A tyrosine on one strand of the target is the landmark of this site: three neighboring residues of the binder lean on its ring. The target is a pathogenicity island protein from Ureibacillus sinduriensis, possibly only one domain of it, and the binder is a 66-residue helical minibinder. Every structure and binding outcome described here comes from a structure prediction model, not from an experiment.

Target sequence: MEALEHDEMARVNGLLIGITGLLYTCSVNRNSAVYIELINNEWVAWSETYESHKRNKYIKSKTIASGSTFEYVLSKLKRYLENIKKNAFALKR

Starting binder: SIEVMKKIVRVSTRVASQEPEDAPADFDELSSLLKAATPEEVAFFENFIQQYPPEKIKELEKALNN

A model of the two together, with the target as the first chain:
């Protein structure tokens, strides 16, 4: 029941459902993606960034936020994504 | 296993984020995961990718048939 609520919250906010109640994902641009994952009973939002323009031989990971509730971590991820879009508006297309 | 399904999601997301020409290593990784996967894990992959646009579904499906 709770896991299906998390799925709906993710879907409404543009995330794909990886594994119900455990893992959610979103491509940010051609070089990065973000995730929300339940790890050791804690919700963690984190990002992957790939080396651009060539083969993606190097992948960086970064924690965006962690917390006890999905709602909290989702709200932090949304702010993170909004800031990326603002900083990238000059790189449209 | 859950760990395999998590890897399928992560690698599929990387493949889907990039142009096919730019992600051959990630595509090969996805193909290897699917070859080693159980039927249940393959079914999971097939269901997960339905959330993408049709063109991305076609690209991701190629990893299953590689």
């Amino acid at each position: 029941m709770e896991a299906l609520e998390h799925d709906e919250m993710a879907r409404v906010n543009g995330l794909l459902i990886g594994i119900t109640g455990l893992l959610y994902t979103c491509s940010v641009n051609r070089n990065s993606a973000v995730y929300i994952e339940l790890i050791n009973n804690e919700w963690v939002a984190w990002s992957e960034t790939y080396e651009s323009h060539k083969r993606n031989k190097y992948i960086k990971s970064k924690t965006i936020a962690s917390g006890s509730t999905f709602e909290y971590v989702l709200s932090k991820l949304k702010r993170y994504l909004e800031n990326i879009k603002k900083n990238a508006f000059a790189l449209k297309r | 296993s859950i760990e395999v399904m998590k890897k399928i999601v992560r690698v599929s997301t990387r493949v889907a984020s990039q142009e096919p020409e730019d992600a051959p290593a990630d595509f090969d990784e996805l193909s290897s995961l699917l070859k080693a996967a159980t039927p249940e894990e393959v079914a999971f992959f097939e269901n997960f990718i339905q959330q993408y646009p049709p063109e991305k579904i076609k690209e991701l499906e190629k990893a299953l048939n590689n």

That tyrosine is Y50 of the target, touched by the binder's R14, S17 and Q18. R14 also forms a salt bridge with the target's E48. Further along helix 1, the binder's T13 hydrogen-bonds to T25, R10 packs on Y35 and W46, K6 pairs with E37, and V9 and I2 cover greasy residues around L22 and L23. Helix 3 adds F44 and F48 over the strand from I17 to I19, while Q51 hydrogen-bonds to the backbone of I17. This design is the first baseline; each step below is compared with the best design so far.

The first step makes two edits in helix 1, R14->K and S17->Y. R14 holds E48 and packs on Y50 and I59; S17 hydrogen-bonds to S27 and packs on Y50. Against the baseline, the double variant is predicted to lose on affinity, so the baseline stays. K14 keeps only Y50, and Y17 packs on S27 without the hydrogen bond. A likely reason is that lost polar pairing, though the two edits can't be separated.

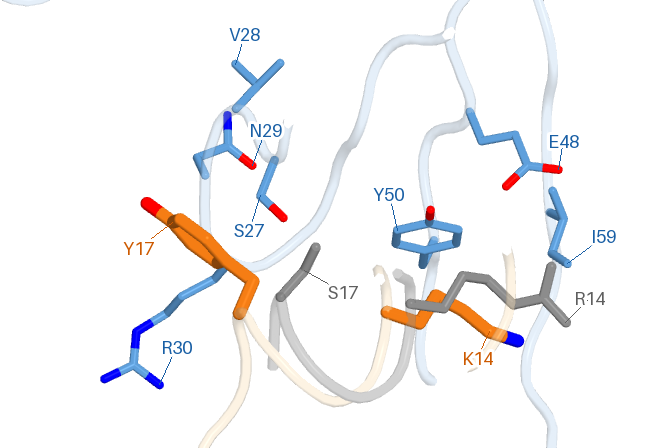
Binder edits S17->Y and R14->K beside target residues S27, E48, Y50 and I59, with the old side chains gray, the new ones orange and the target's blue. Each close-up shows one of several predicted models, with close polar atoms joined by dashes; the discussion ignores those that don't recur across predictions.

The next step pairs A23->S, in a loop with no steady contact, with Q51->I in helix 3, where Q51 packs on L16 and bonds to the backbone of I17. Following these edits, the binder is predicted to bind the target less tightly, and the baseline is kept. I51 still packs on L16 but can't replace the hydrogen bond, which may be the cost; S23 only grazes S52.

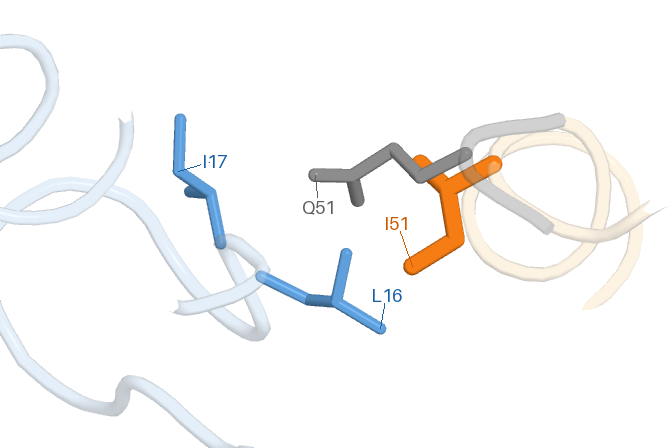
Binder edit Q51->I beside target residues L16 and I17.

Now a single edit, T13->Q, at the middle of helix 1. T13 hydrogen-bonds to T25 and packs on Y35. T13->Q appears to improve binding to the target, by prediction, and becomes the new baseline. Q13 bonds to both T25 and S27 and packs on A33. The longer polar side chain probably suits this polar patch by reaching more of it.

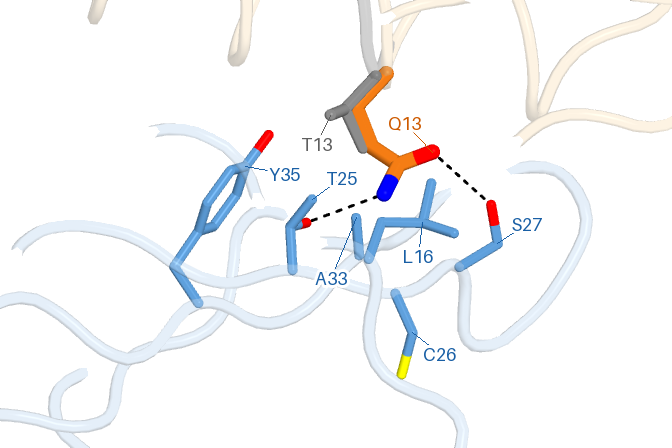
Binder edit T13->Q among target residues T25, S27, A33 and Y35.

Nearby, the edit is V9->A. V9 packs on G18 and L23. This variant is predicted to bind the target less tightly than the baseline, which doesn't change. A9 just brushes L23, and R14 loses its bridge to E48 in the same model. The smaller side chain likely leaves the greasy surface poorly covered.

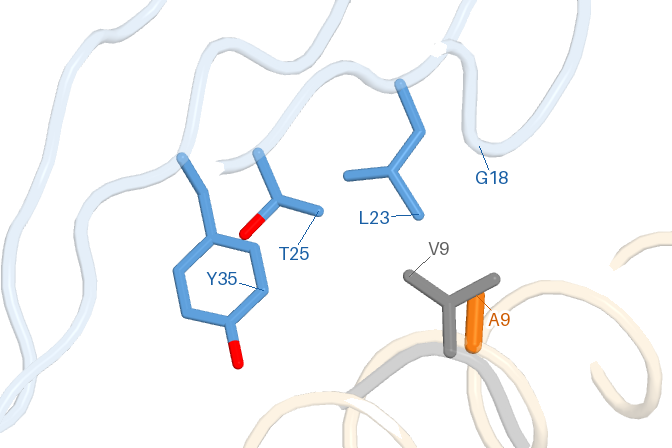
Binder edit V9->A beside target residues G18 and L23.

The following step moves away from the interface: P54->E, in helix 4, where P54 has no steady target contact. Against the baseline, the variant is predicted to lose heavily on affinity, and it is dropped. E54 touches nothing on the target either, although the bridge from the binder's E29 to K57 disappears. Contacts at this position don't explain the result; a disturbed binder fold is one possibility.

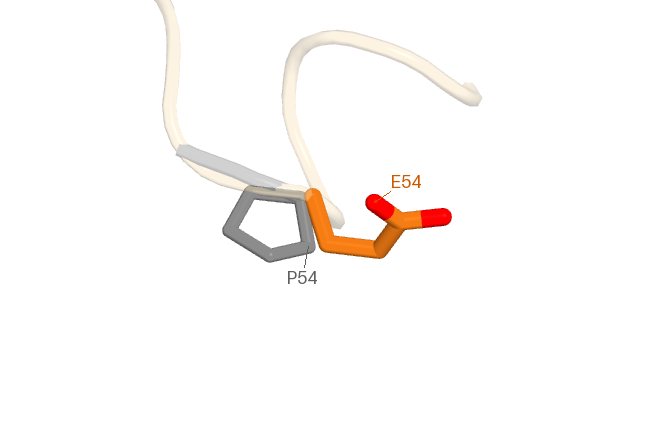
Binder edit P54->E, with the old binder laid onto the new pose and no target residue close enough to be drawn.

Two neighbors change next, Q13->N and R14->L. Q13 bonds to T25 and S27 and packs on A33; R14 bridges to E48 and packs on Y50 and I59. Following these edits, the binder is predicted to bind the target far less tightly, so the baseline holds. N13 keeps T25 alone, and L14 keeps only Y50. The shorter amide and the lost charge may both hurt, in unknown shares.

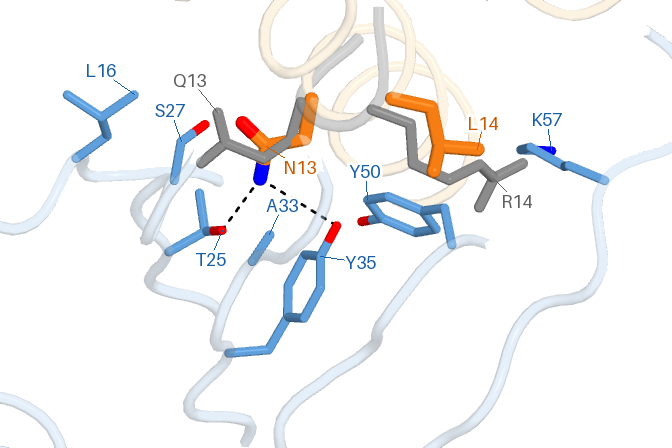
Binder edits Q13->N and R14->L among target residues T25, S27, A33 and Y50.

Attention turns to the end of helix 1 with S17->R and Q18->L. In the baseline, S17 bonds to Y50 and packs on it, and Q18 packs there too. Together the edits appear to impair binding to the target, by prediction, and neither is carried forward. R17 spreads over S27, R30, N31 and S32, while L18 stays on Y50. More contact doesn't help here, perhaps because R17 brings positive charge close to the target's R30.

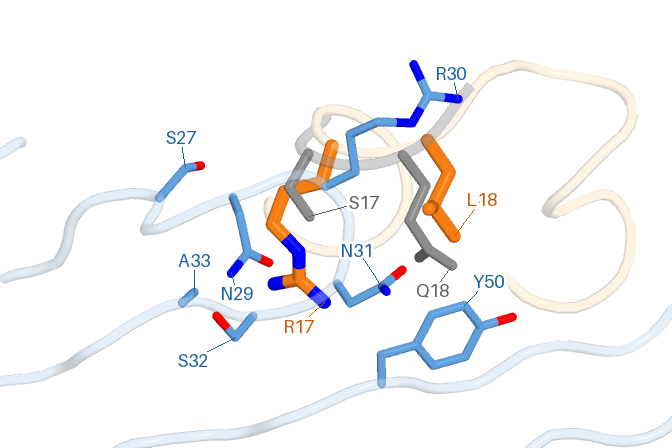
Binder edits S17->R and Q18->L near target residues S27, R30, S32 and Y50.

In helix 1 again, the edits are R10->Q and Q13->Y. R10 packs on Y35 and W46; Q13 has its bonds to T25 and S27. This variant is predicted to bind the target much less tightly than the baseline, which remains. Q10 no longer reaches W46, and Y13 bonds to S27 but not T25. Those losses are plausible causes, but the pair hides which matters more.

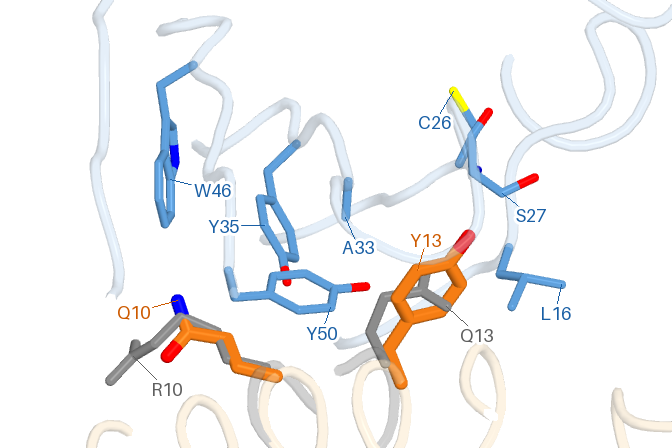
Binder edits Q13->Y and R10->Q near target residues S27, A33, Y35 and W46.

The edit P24->D sits at helix 2, where P24 only grazes R55. Against the baseline, the variant is predicted to lose by a wide margin, and P24 returns. The whole binder shifts in the model: V9 leaves G18 and L23, and R10 leaves Y35. D24 itself has no steady contact, so the damage seems to come from the changed placement.

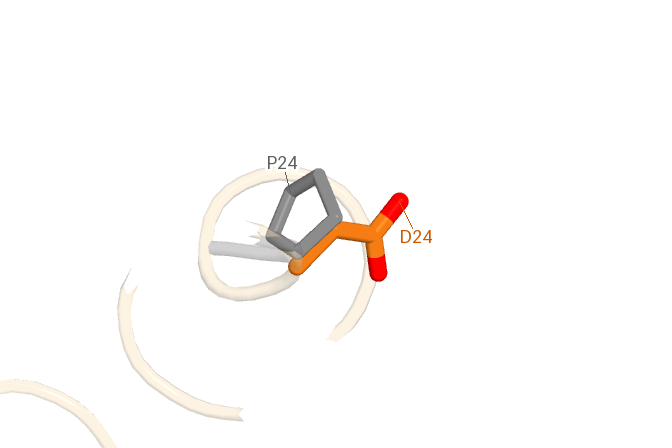
Binder edit P24->D, with the old binder laid onto the new pose and no target residue close enough to be drawn.

Helix 2 also supplies D26->W and E29->Q. Both acids form salt bridges with the target's K57. Following these edits, the binder is predicted to bind the target less tightly, and the baseline stands. W26 packs on K57 and I59, but Q29 has no steady contact. Losing both negative partners of a lysine is the likely cost.

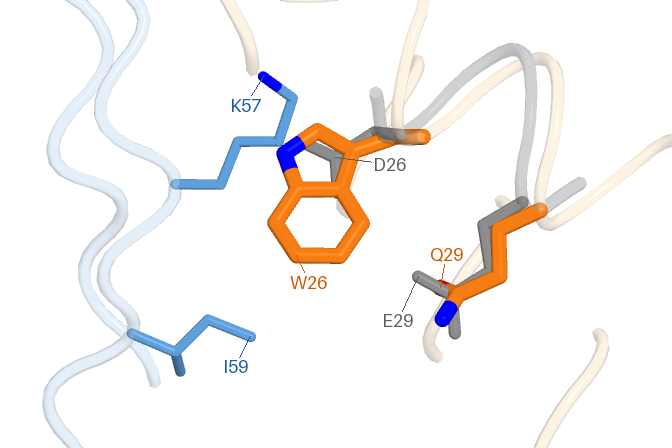
Binder edits D26->W and E29->Q near target residues K57 and I59.

Another helix 1 pair follows: M5->K and S17->T. M5 barely meets I19; S17 bonds to Y50 and packs on it. Together they appear to improve binding to the target, by prediction, and both enter the new baseline. K5 still only skims I19. T17 bonds to S27 and packs on S27, R30 and Y50, so its extra methyl may help, though M5->K could contribute. The R14 bridge to E48 is absent from this model, a caution against calling it essential.

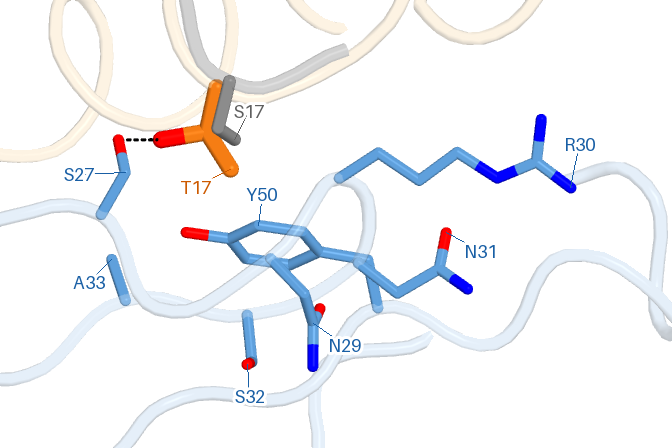
Binder edit S17->T among target residues S27, R30 and Y50.

In helix 3, the edit is F48->L. F48 packs on L16, I17 and G18. This variant is predicted to bind the target about as tightly as the baseline, which is kept. L48 touches I17 and G18 only lightly. Another greasy side chain seems tolerated, even with less contact.

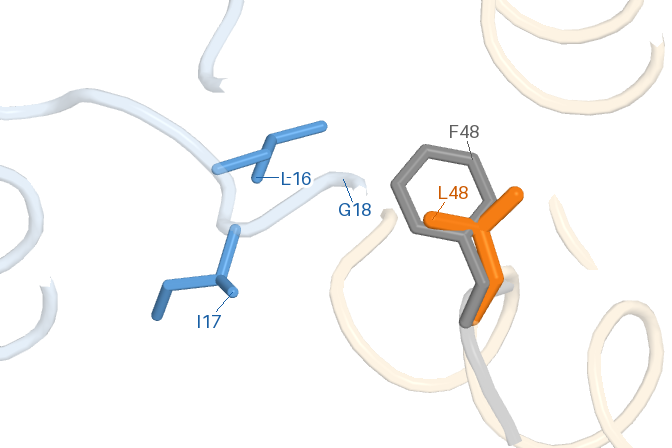
Binder edit F48->L beside target residues L16, I17 and G18.

The same position changes again, now as F48->N with Q18->R. F48 covers L16, I17 and G18, and Q18 packs on Y50. Against the baseline, the pair is predicted to lose badly on affinity, so it goes no further. R18 keeps Y50 and bonds to the backbone of E51, yet N48 has only light contact. A polar residue against a greasy strand is a plausible fault, with R18's share unresolved.

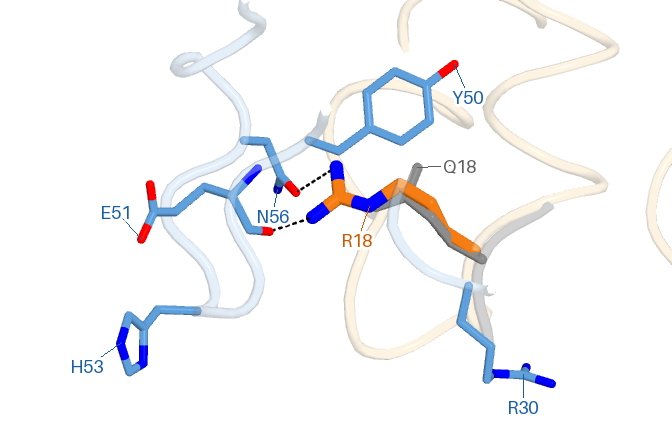
Binder edit Q18->R near target residues Y50 and E51.

Beside it lies F44->T, where F44 packs on G18 and I19. Following this edit, the binder is predicted to bind the target about as tightly as before, and the baseline keeps F44. T44 merely skims the same two residues. The R14 bridge to E48 reappears, which might offset the lost packing.

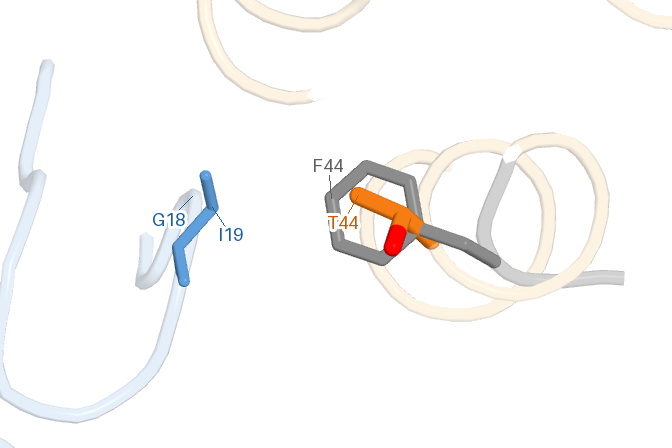
Binder edit F44->T beside target residues G18 and I19.

The next two edits are I2->K and F48->M. I2 packs on I19 and L22, F48 on L16, I17 and G18. Together they appear to have no effect on binding to the target, by prediction, and the baseline is unchanged. K2 keeps L22, and M48 lightly meets I17 and G18. Methionine is still greasy, which may be enough, but opposing effects could also cancel.

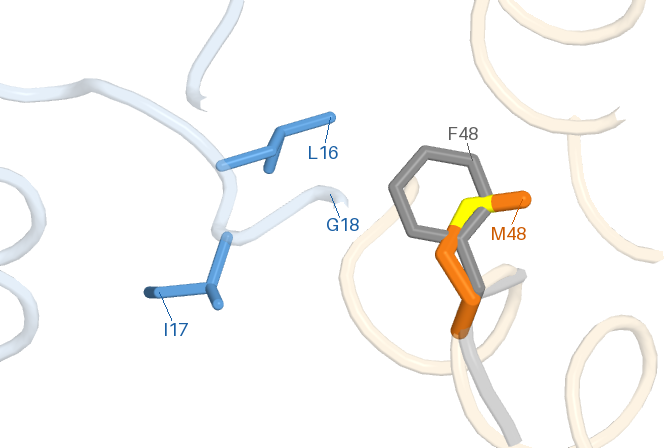
Binder edit F48->M beside target residues L16, I17 and G18.

Q13->H is now joined by Y52->G. Q13 bonds to T25 and packs on T25, A33 and Y35; Y52 packs on L16. This variant is predicted to bind the target far less tightly than the baseline, which stays. H13 actually gains contacts, including a bond to S27, while G52 has none. Losing the aromatic cover on L16 may matter, but the pair can't settle it.

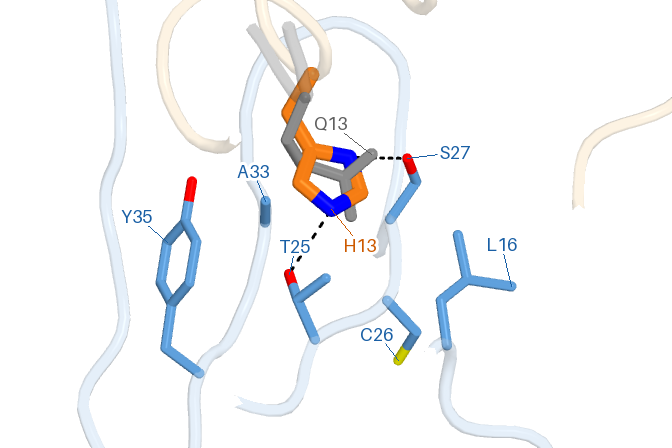
Binder edit Q13->H among target residues T25, C26, S27, A33 and Y35.

Q18->S and Q51->I come together next. Q18 packs on Y50; Q51 packs on L16 and I17 and bonds to the backbone of I17. Against the baseline, the variant is predicted to lose heavily on affinity, and both glutamines are retained. S18 scarcely reaches Y50, and I51 keeps only L16. Shorter reach and a missing hydrogen bond are likely costs.

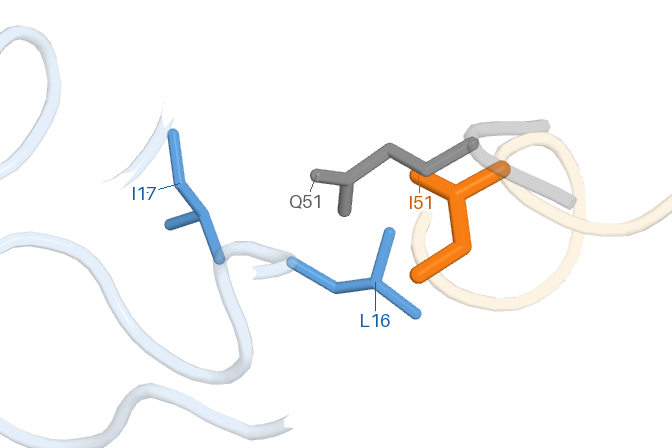
Binder edit Q51->I beside target residues L16 and I17.

Q13->F is paired with F48->I. Q13 bonds to T25 amid T25, A33 and Y35, and F48 covers L16, I17 and G18. Following these edits, the binder is predicted to bind the target far less tightly, so the baseline survives. F13 packs widely but can't hydrogen-bond through its side chain, and I48 barely meets G18. The lost polar contact at 13 is a likely contributor.

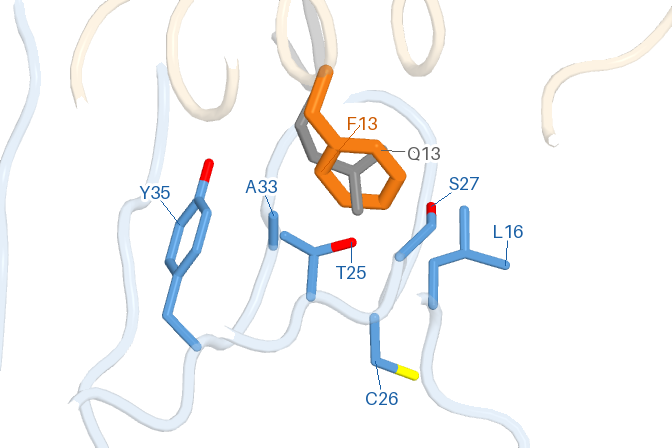
Binder edit Q13->F among target residues L16, T25, S27, A33 and Y35.

The overall best is therefore the design carrying T13->Q, M5->K and S17->T, predicted to bind far more tightly than the starting binder.

Final binder: SIEVKKKIVRVSQRVATQEPEDAPADFDELSSLLKAATPEEVAFFENFIQQYPPEKIKELEKALNN

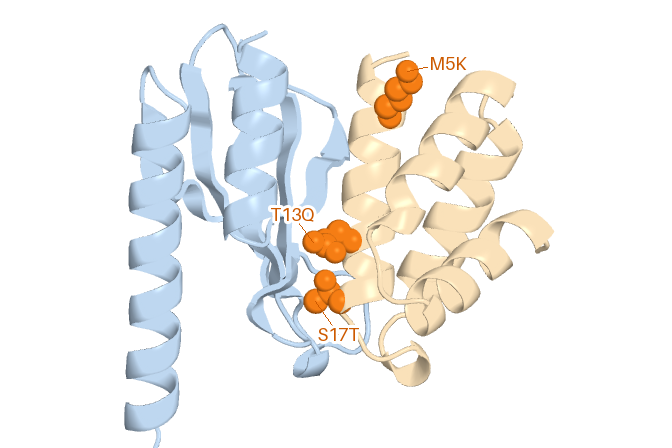
The whole final complex, target pale blue and binder pale orange, with the side chains that differ from the start as orange spheres.

What does this target want? At binder position 13, facing T25, A33 and Y35, the predictions favor glutamine: long, polar and uncharged. Asparagine, tyrosine, histidine and phenylalanine all fare far worse, though always alongside a second edit. At 17, near S27 and Y50, a small hydroxyl residue is favored, threonine above serine with some doubt because M5->K came along; tyrosine and arginine fare worse in their pairs.

Position 9 needs a greasy side chain larger than alanine against G18 and L23. Position 48 should stay greasy, but needn't be phenylalanine: leucine alone holds level. Position 44 is forgiving. Q51 looks worth keeping for its bond to the backbone of I17, since both pairs that replace it lose.

Arginines at 10 and 14, glutamine at 18, tyrosine at 52 and the acids facing K57 are sensible to keep, but only paired edits test them. Finally, avoid replacing P24 or P54 with an acid: each change alone is predicted to be very costly, despite little or no direct contact with the target.